User: The target is a bacterial ABM domain-containing protein. Its site spans several beta strands, with neighbouring helices and loops.

Target sequence: MSIGRVTVLEFQSPEDVDAAEAYYEKIRDQAFPTLELVLNIRTGPTSLMSIATYPSYDAAARNLPARQVFQKEVRARVTDTFYHEGDITYFFQNAVPVVEKERQP

Starting antibody Fv: VH: QVQLKQSDAELVKPGASVKISCKASGYKIEFAQVHWVKQKPEQGLDWIGYIQAFEDDIKYNEKFKDKVTLTADKSSSTASMHLNSLTSEDSAVYFCKRTVLHEEYWGQGTTLTVSS VL: DILMTQSHKFMSTSVGDRVSITCKASQDILDNLAWYQQKPGRSPKVLIYSATNRATGVPDRFTGSGSGTDFTLTISNVQSEDLTDYFCQQKYSDPRTFGVGTKLELK

Predicted starting complex, target first:
């Protein structure tokens, strides 16, 4: 069963959140090859909650060097961080025929 | 439930070293940045630095970098601050604190008295 | 280092009054400002984060305002338990720095 990693970042400004997401989108596929799914939630103008899923804790741990590079790029604009991990014990995605959004997390 | 409990007050001699500990309950110590703050009467609060043990990220205020070493032990969920070469200027109350989802949690403070 | 200036070390007030405590940053810090309350012998308690947001459990009588360099903590309908120390802190850049504090005392 896949695991989830919750990352909460507090930023100096809303523009810094936008910049961090744009940078993540640019590097995501190369930097985080074991990523299964990512959802970003703007919990406030300067607050970002990111939920990422991986096949295992080991698969998530393999991305730590790339995560450090990401952190270095955004660190000057981040005022606080919170991280947690756990087993995914429930998942549902509705399989209705809807228009898939082009937006990235 | 989410708490930071600091070690007891210390009375030490000049030139000695001391370790002040900060034990987390509720959330493990490595899940947020742990910040350290020095408070002297009449001189206010000084930010010392932080450690984020999950990311292996440690930052020091330049004025404390030669005085202080920050560590964390994930197995005991404890952050520690080591102060070396103590002088009377190090006498203060030291706090650890962290923020979890906009909630700030402060330790109760540890009073350090450096006396000959 | 960013200097945080609280222009009044002491302010006198009465229960029921409205009081405003000011904090000025030596450079633009956007809204990266927190206000703390500290009672004697106790740890600081965050009242306001990001200049204007009340922390959980903080009464509505506490209001943060301002951005950039000029910030204000306003206490409406002052209660006796509010007669204590207040500090601002910038979280914009390291080293994070505090104001020297303002002690609110009974007139």
């Amino acid at each position: 069963m896949s695991i989830g990693r919750v990352t909460v970042l507090e930023f100096q400004s809303p523009e810094d959140v936008d910049a961090a997401e744009a940078y993540y989108e640019k590097i995501r596929d190369q930097a985080f090859p074991t990523l299964e799914l990512v959802l970003n939630i703007r919990t406030g103008p300067t607050s970002l909650m990111s939920i990422a899923t991986y096949p295992s804790y080991d698969a998530a741990a393999r991305n730590l060097p790339a995560r450090q590079v990401f952190q270095k790029e955004v660190r000057a604009r981040v005022t606080d961080t919170f991280y947690h991990e756990g087993d995914i014990t429930y998942f549902f995605q509705n399989a209705v025929p809807v228009v898939e959004k082009e937006r990235q997390p | 439930q989410v708490q930071l409990k600091q070690s007891d007050a210390e009375l030490v001699k000049p030139g000695a070293s001391v370790k002040i500990s900060c034990k987390a309950s509720g959330y493990k110590i490595e899940f947020a940045q742990v910040h350290w703050v020095k408070q002297k009467p009449e001189q206010g609060l000084d930010w010392i630095g932080y450690i984020q043990a999950f990311e292996d990220d440690i930052k020091y205020n330049e004025k404390f970098k030669d005085k202080v070493t920050l560590t964390a032990d994930k197995s005991s969920s404890t952050a520690s601050m080591h102060l070396n070469s103590l002088t009377s200027e190090d006498s203060a109350v030291y706090f650890c604190k962290r923020t979890v989802l906009h909630e700030e949690y402060w330790g109760q403070g540890t009073t350090l008295t450096v006396s000959s | 280092d960013i200097l945080m200036t609280q222009s009044h070390k002491f302010m006198s007030t009465s229960v029921g009054d409205r009081v405003s405590i000011t904090c000025k940053a030596s450079q633009d810090i956007l809204d990266n400002l927190a206000w703390y309350q500290q009672k004697p012998g106790r740890s600081p308690k965050v009242l306001i984060y990001s200049a204007t947001n009340r922390a959980t459990g903080v009464p509505d009588r506490f209001t943060g305002s301002g951005s950039g360099t000029d910030f204000t903590l306003t206490i409406s309908n002052v209660q006796s338990e509010d007669l204590t120390d207040y500090f601002c802190q910038q979280k914009y850049s390291d080293p994070r720095t505090f104001g020297v504090g303002t002690k609110l005392e009974l007139k």

How are changes to this antibody judged?

Model: Structures and outcomes are computed rather than measured, with each effect drawn from comparing predicted interfaces. Every step alters the best design so far and is judged against it. Numbering runs sequentially along each chain instead of following an antibody scheme.

User: Light-chain Asn32 rests against target Gln12 and hydrogen-bonds to its backbone. Assess whether N32H damages predicted binding.

Model: It doesn't; predicted binding improves, and the change is kept. Histidine hydrogen-bonds to the backbone of target Phe11 and Gln12 and lies against Gln12 and Thr46. The ring seems to fit here well enough to outweigh a lost hydrogen bond between heavy-chain His102 and target Glu10.

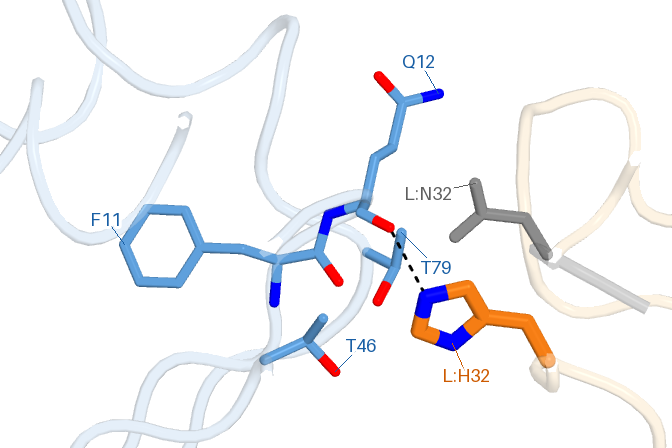
Light-chain N32H with target Phe11, Gln12, Thr46 and Thr79, showing the old side chain in gray, the new in orange and target residues in blue. Each close-up shows one of several predicted models, with close polar atoms joined by dashes; some don't hold up in repeat predictions, and the text doesn't count them.

User: Light-chain Arg96 hydrogen-bonds to the backbone of target Thr79. R96K: keep or toss, binding-wise?

Model: Either. Modelled binding is about the same, so arginine stays. Lysine makes the same bond and also leans on Thr79, suggesting that either long, positive donor can serve here.

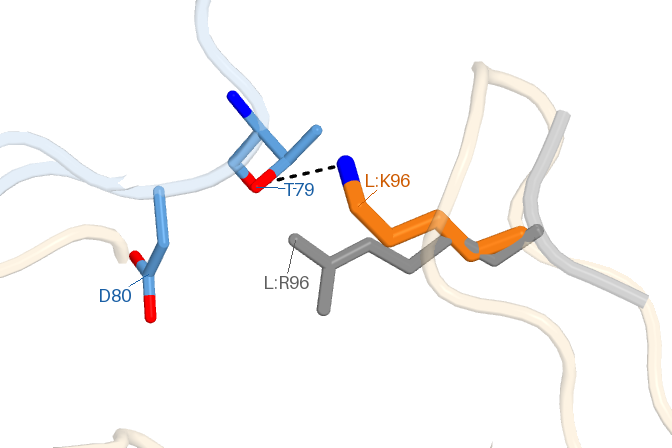
Light-chain R96K beside target Thr79 and Asp80.

User: Heavy-chain His102 now only grazes target Glu10. Is H102K better, worse or a tie?

Model: A predicted tie, so histidine remains. Lysine just brushes target Glu10 and Ser47. It forms no salt bridge, which may be why the added charge brings nothing.

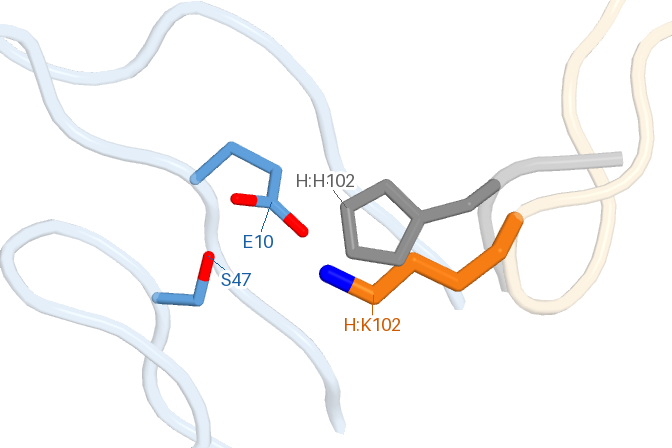
Heavy-chain H102K near target Glu10 and Ser47.

User: Heavy-chain Leu101 sits against target Phe82. Is the L101W variant predicted to bind less well than the best design so far?

Model: No; better binding is predicted, and the change carries forward. Tryptophan contacts target Val8 as well as Phe82, its broad ring probably covering more of these nonpolar strand residues. Elsewhere, heavy-chain Tyr27 and Gln52 gain hydrogen bonds to the target, while heavy-chain Glu55 loses its salt bridge with target Arg67.

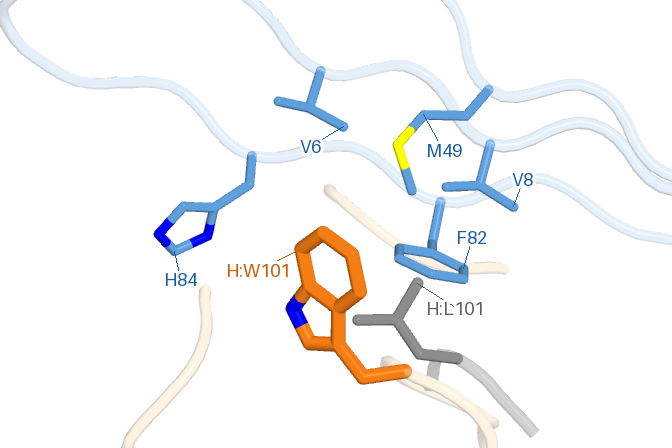
Heavy-chain L101W among target Val6, Val8, Met49, Phe82 and His84.

User: Heavy-chain Phe31 lies along target Tyr83, His84 and Glu85, with a backbone-to-backbone hydrogen bond to Tyr83. Does F31E damage modelled binding?

Model: It doesn't; computed binding improves, and glutamate is adopted. It preserves the backbone bond, contacts target Phe82, Tyr83 and His84, and adds a hydrogen bond to His84. Heavy-chain Gln33 also pairs backbones with target Thr81, though other hydrogen bonds to this strand disappear. A polar partner may suit His84 better than a phenyl ring does.

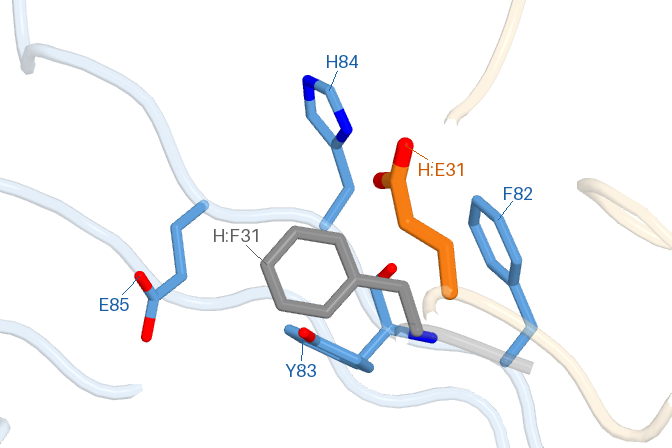
Heavy-chain F31E alongside target Phe82, Tyr83, His84 and Glu85.

User: Heavy-chain Trp101 now presses on target Val6 and Phe82. W101R: keep or toss?

Model: Toss; predicted binding worsens sharply. Arginine meets target Met49 instead, and the backbone bond between heavy-chain Gln33 and target Thr81 is lost. The likely cost is trading aromatic coverage for a charge on a largely nonpolar patch.

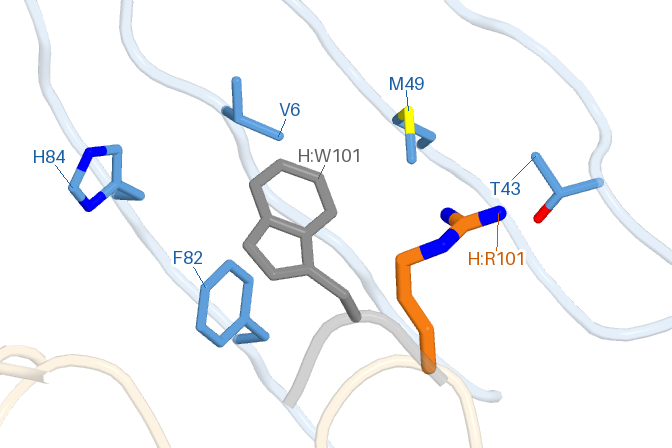
Heavy-chain W101R with target Val6, Thr43, Met49, Phe82 and His84.

User: Heavy-chain Asp56 makes only glancing contact with target Arg75. Tag D56L as better, worse or a tie.

Model: Worse in the prediction, so aspartate stays. Leucine settles against target Gln68, but heavy-chain Tyr27 loses contact with target Phe82 and His84, and heavy-chain Gln33 loses its backbone bond. A greasy side chain may be a poor match for such polar neighbours.

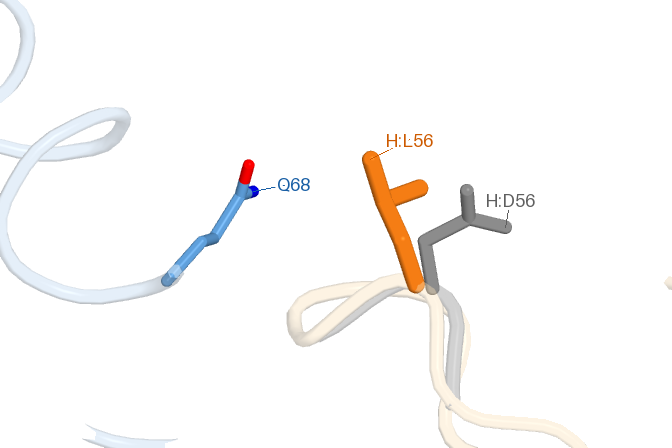
Heavy-chain D56L next to target Gln68.

User: Heavy-chain Glu55 once again has a salt bridge with target Arg67, and it touches Gln71. Is weaker binding expected from E55W?

Model: Yes, much weaker binding is expected, and the change is dropped. Tryptophan spreads across target Thr7, Leu64, Arg67 and Gln71 but cannot form the salt bridge. Heavy-chain Tyr27 and Gln33 lose the same contacts as in the previous step. Lost charge pairing and added bulk probably both matter.

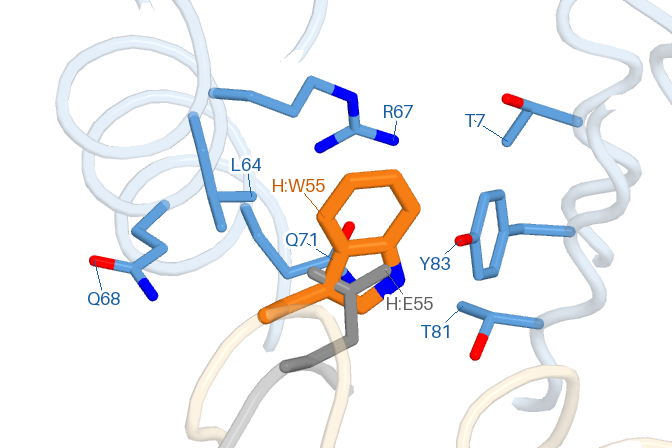
Heavy-chain E55W amid target residues including Thr7, Leu64, Arg67 and Gln71.

User: Heavy-chain Ala32 is only just in reach of target Thr81 and Phe82. Assess whether A32Y harms predicted binding.

Model: It does; modelled binding suffers badly, so alanine is retained. Tyrosine rests on Phe82, but those same heavy-chain Tyr27 and Gln33 contacts are lost. A large ring here plausibly keeps the loop from seating against the target strand.

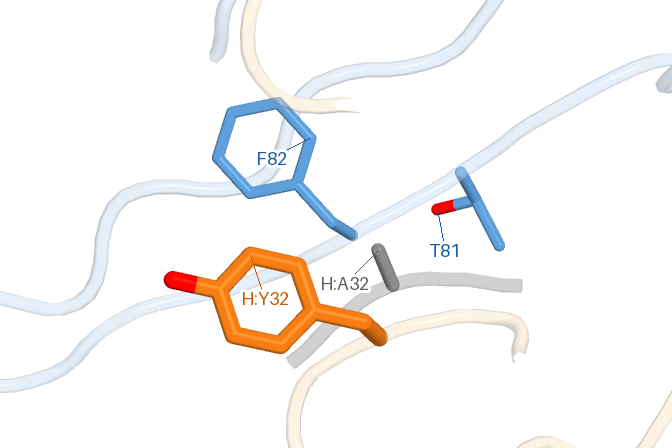
Heavy-chain A32Y by target Thr81 and Phe82.

User: Light-chain Tyr92 lies against target Gln12 and hydrogen-bonds to it through its own backbone. Keep or toss Y92F?

Model: Either. Predicted binding is essentially unaffected, and tyrosine stays. Phenylalanine reproduces the packing and the backbone bond, so the hydroxyl appears dispensable.

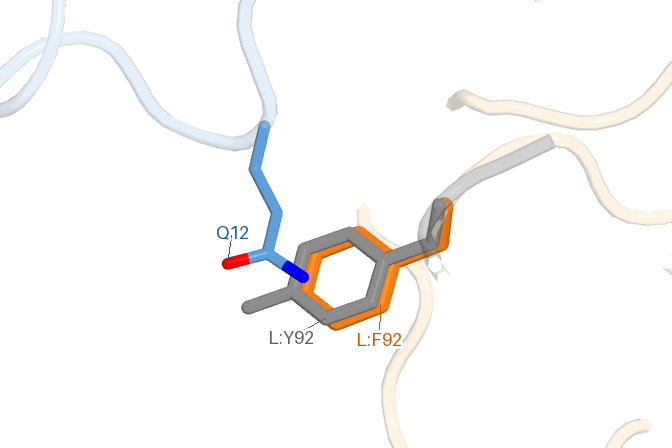
Light-chain Y92F beside target Gln12.

User: Heavy-chain Val100 nestles against target Phe82. Which tag fits V100Y: better, worse or tie?

Model: Worse, by a wide predicted margin, so valine remains. Tyrosine still contacts Phe82, but heavy-chain Tyr27 and Gln33 again lose their strand contacts, and heavy-chain Lys59 comes close to the similarly charged target Arg75. The extra bulk may shift how the antibody sits.

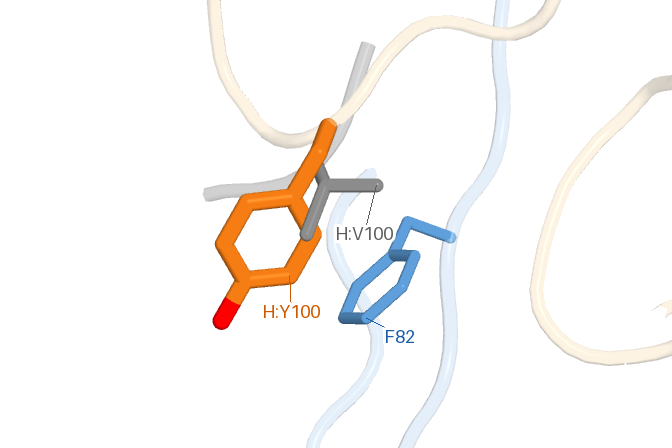
Heavy-chain V100Y with target Phe82.

User: Heavy-chain Gln33 touches target Asp80 and pairs backbones with Thr81. Is the Q33R variant expected to bind less well?

Model: No; better binding is expected, and arginine joins the best design so far. It stays against Asp80 and hydrogen-bonds to the backbone of target Thr79 in place of Thr81. Heavy-chain Tyr50, Ile58 and Lys59 also gain contacts with target Arg75. These gains may explain the result, perhaps helped by positive charge near Asp80, although no salt bridge appears there.

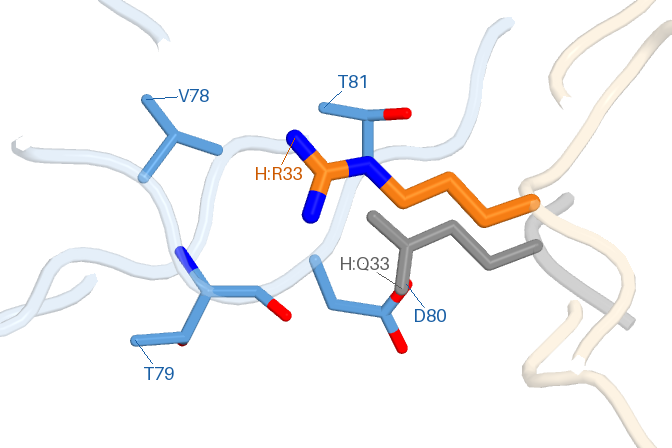
Heavy-chain Q33R along target Val78, Thr79, Asp80 and Thr81.

User: Heavy-chain Trp101 currently covers target Val6, Phe82 and His84. Does W101L, which restores the original residue, damage predicted binding?

Model: It does; computed binding suffers, so tryptophan stays. Leucine contacts only target Val8, and heavy-chain Tyr27 parts from His84. Being nonpolar seems insufficient here without the breadth of the ring.

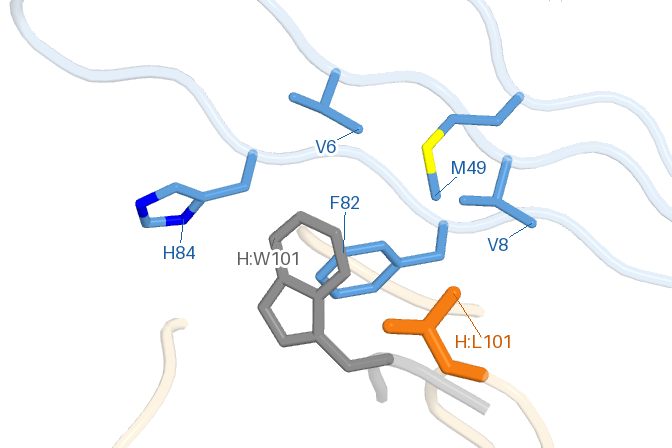
Heavy-chain W101L among target Val6, Val8, Met49, Phe82 and His84.

User: Light-chain Ser93 skims target Gln12. S93Q: keep or toss?

Model: Either. Modelled binding holds steady, and serine is left in place. Glutamine hardly reaches Gln12 despite its length, suggesting a peripheral position.

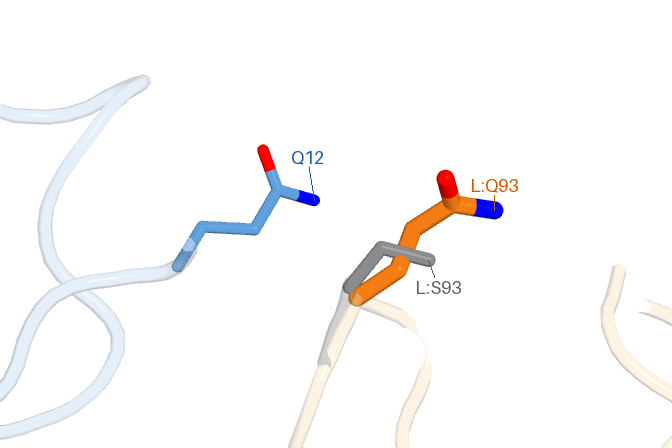
Light-chain S93Q near target Gln12.

User: Heavy-chain Thr99 has only faint contact with target Asp80 and Phe82. Tag T99S as better, worse or a tie.

Model: Far worse, as predicted binding goes, so threonine remains. Serine gains a hydrogen bond to Asp80, yet heavy-chain Tyr27 and Trp101 lose contact with target His84, and heavy-chain Lys59 brings its charge near target Arg75. The local contacts don't explain so large a drop; threonine's branched side chain may help shape the loop.

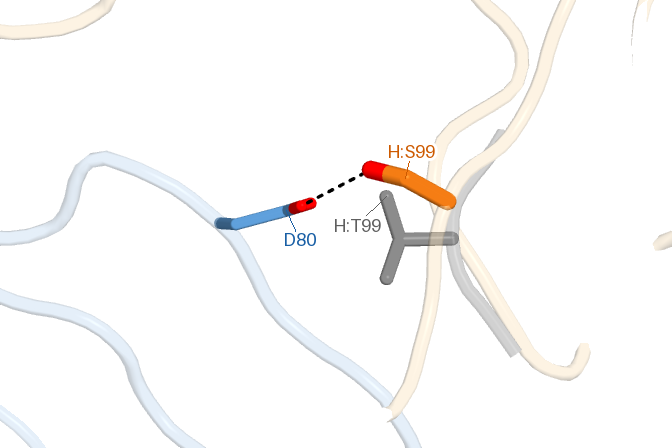
Heavy-chain T99S next to target Asp80.

User: Light-chain Lys91 scarcely meets target Thr79. Is K91S predicted to weaken binding?

Model: Yes, far weaker binding is expected, and lysine is retained. Serine is similarly marginal at Thr79. Heavy-chain Tyr50 loses its hydrogen bond to target Arg75, and light-chain His32 separates from target Thr46. Direct contacts leave the result unexplained, so an indirect supporting role is possible.

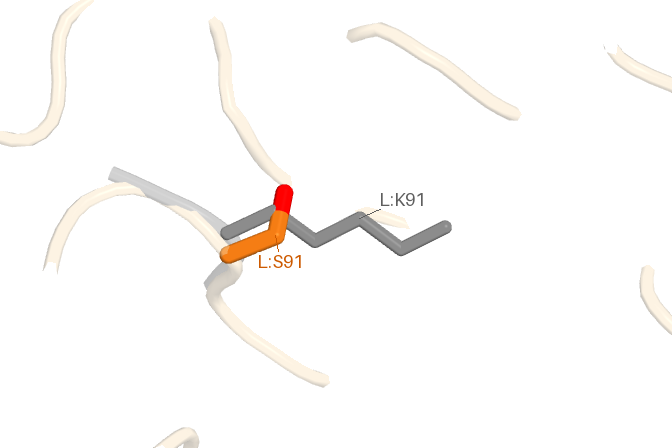
Light-chain K91S, with no target residue close enough to be drawn.

User: Heavy-chain Phe54 fits against target Arg5, Leu64, Arg67 and Tyr83, while its backbone hydrogen-bonds to Gln68. Assess whether F54T damages modelled binding.

Model: It does; predicted binding suffers, and the change is discarded. Threonine retains the backbone bond but none of the packing. It is probably too small to span the target's helix and strands, and gains elsewhere, including a hydrogen bond from heavy-chain Glu55 to target Gln71, apparently cannot compensate.

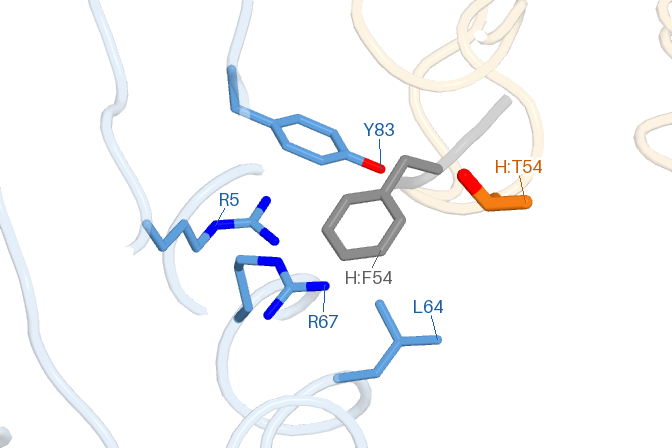
Heavy-chain F54T with target Arg5, Leu64, Arg67 and Tyr83.

User: Which design is best overall?

Model: The one combining heavy-chain F31E+Q33R+L101W with light-chain N32H. It is predicted to bind far better than the starting antibody, and its interface is modelled with confidence, though whether it really binds is unknown.

Final sequences: VH: QVQLKQSDAELVKPGASVKISCKASGYKIEEARVHWVKQKPEQGLDWIGYIQAFEDDIKYNEKFKDKVTLTADKSSSTASMHLNSLTSEDSAVYFCKRTVWHEEYWGQGTTLTVSS VL: DILMTQSHKFMSTSVGDRVSITCKASQDILDHLAWYQQKPGRSPKVLIYSATNRATGVPDRFTGSGSGTDFTLTISNVQSEDLTDYFCQQKYSDPRTFGVGTKLELK

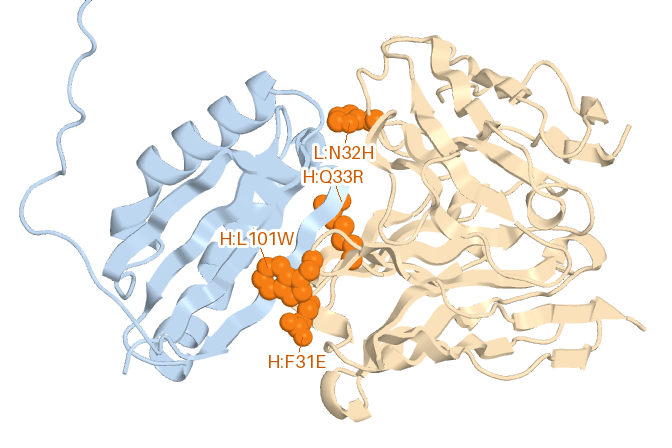
The whole final complex, with the target pale blue, the binder pale orange and side chains that differ from the start as orange spheres.

User: What does this target want from a binder?

Model: The predictions favor a close fit along the target strand from Thr79 to His84. On the heavy chain, that means a broad aromatic at 101 over target Val6, Phe82 and His84, a hydrogen-bonding glutamate at 31 for His84, and a long, positive donor at 33 beside Thr79 and Asp80.

Toward the target helix, they favor an aromatic at heavy-chain 54 and acidic residues at 55 and 56, which in the final model engage target Arg67 and Gln68 respectively. Heavy-chain Asp57 forms a salt bridge with target Arg75, though no step tests it. On the light chain, histidine at 32 suits the target backbone at Phe11 and Gln12, while positions 92, 93 and 96 tolerate the similar residues tried.

The predictions argue against large rings at heavy-chain 32, 55 and 100, against arginine or leucine at heavy-chain 101, and against trimming heavy-chain Thr99 or light-chain Lys91 to serine. Residues with little direct contact can still matter, and a new local contact counts for little if the fit along the target strand loosens.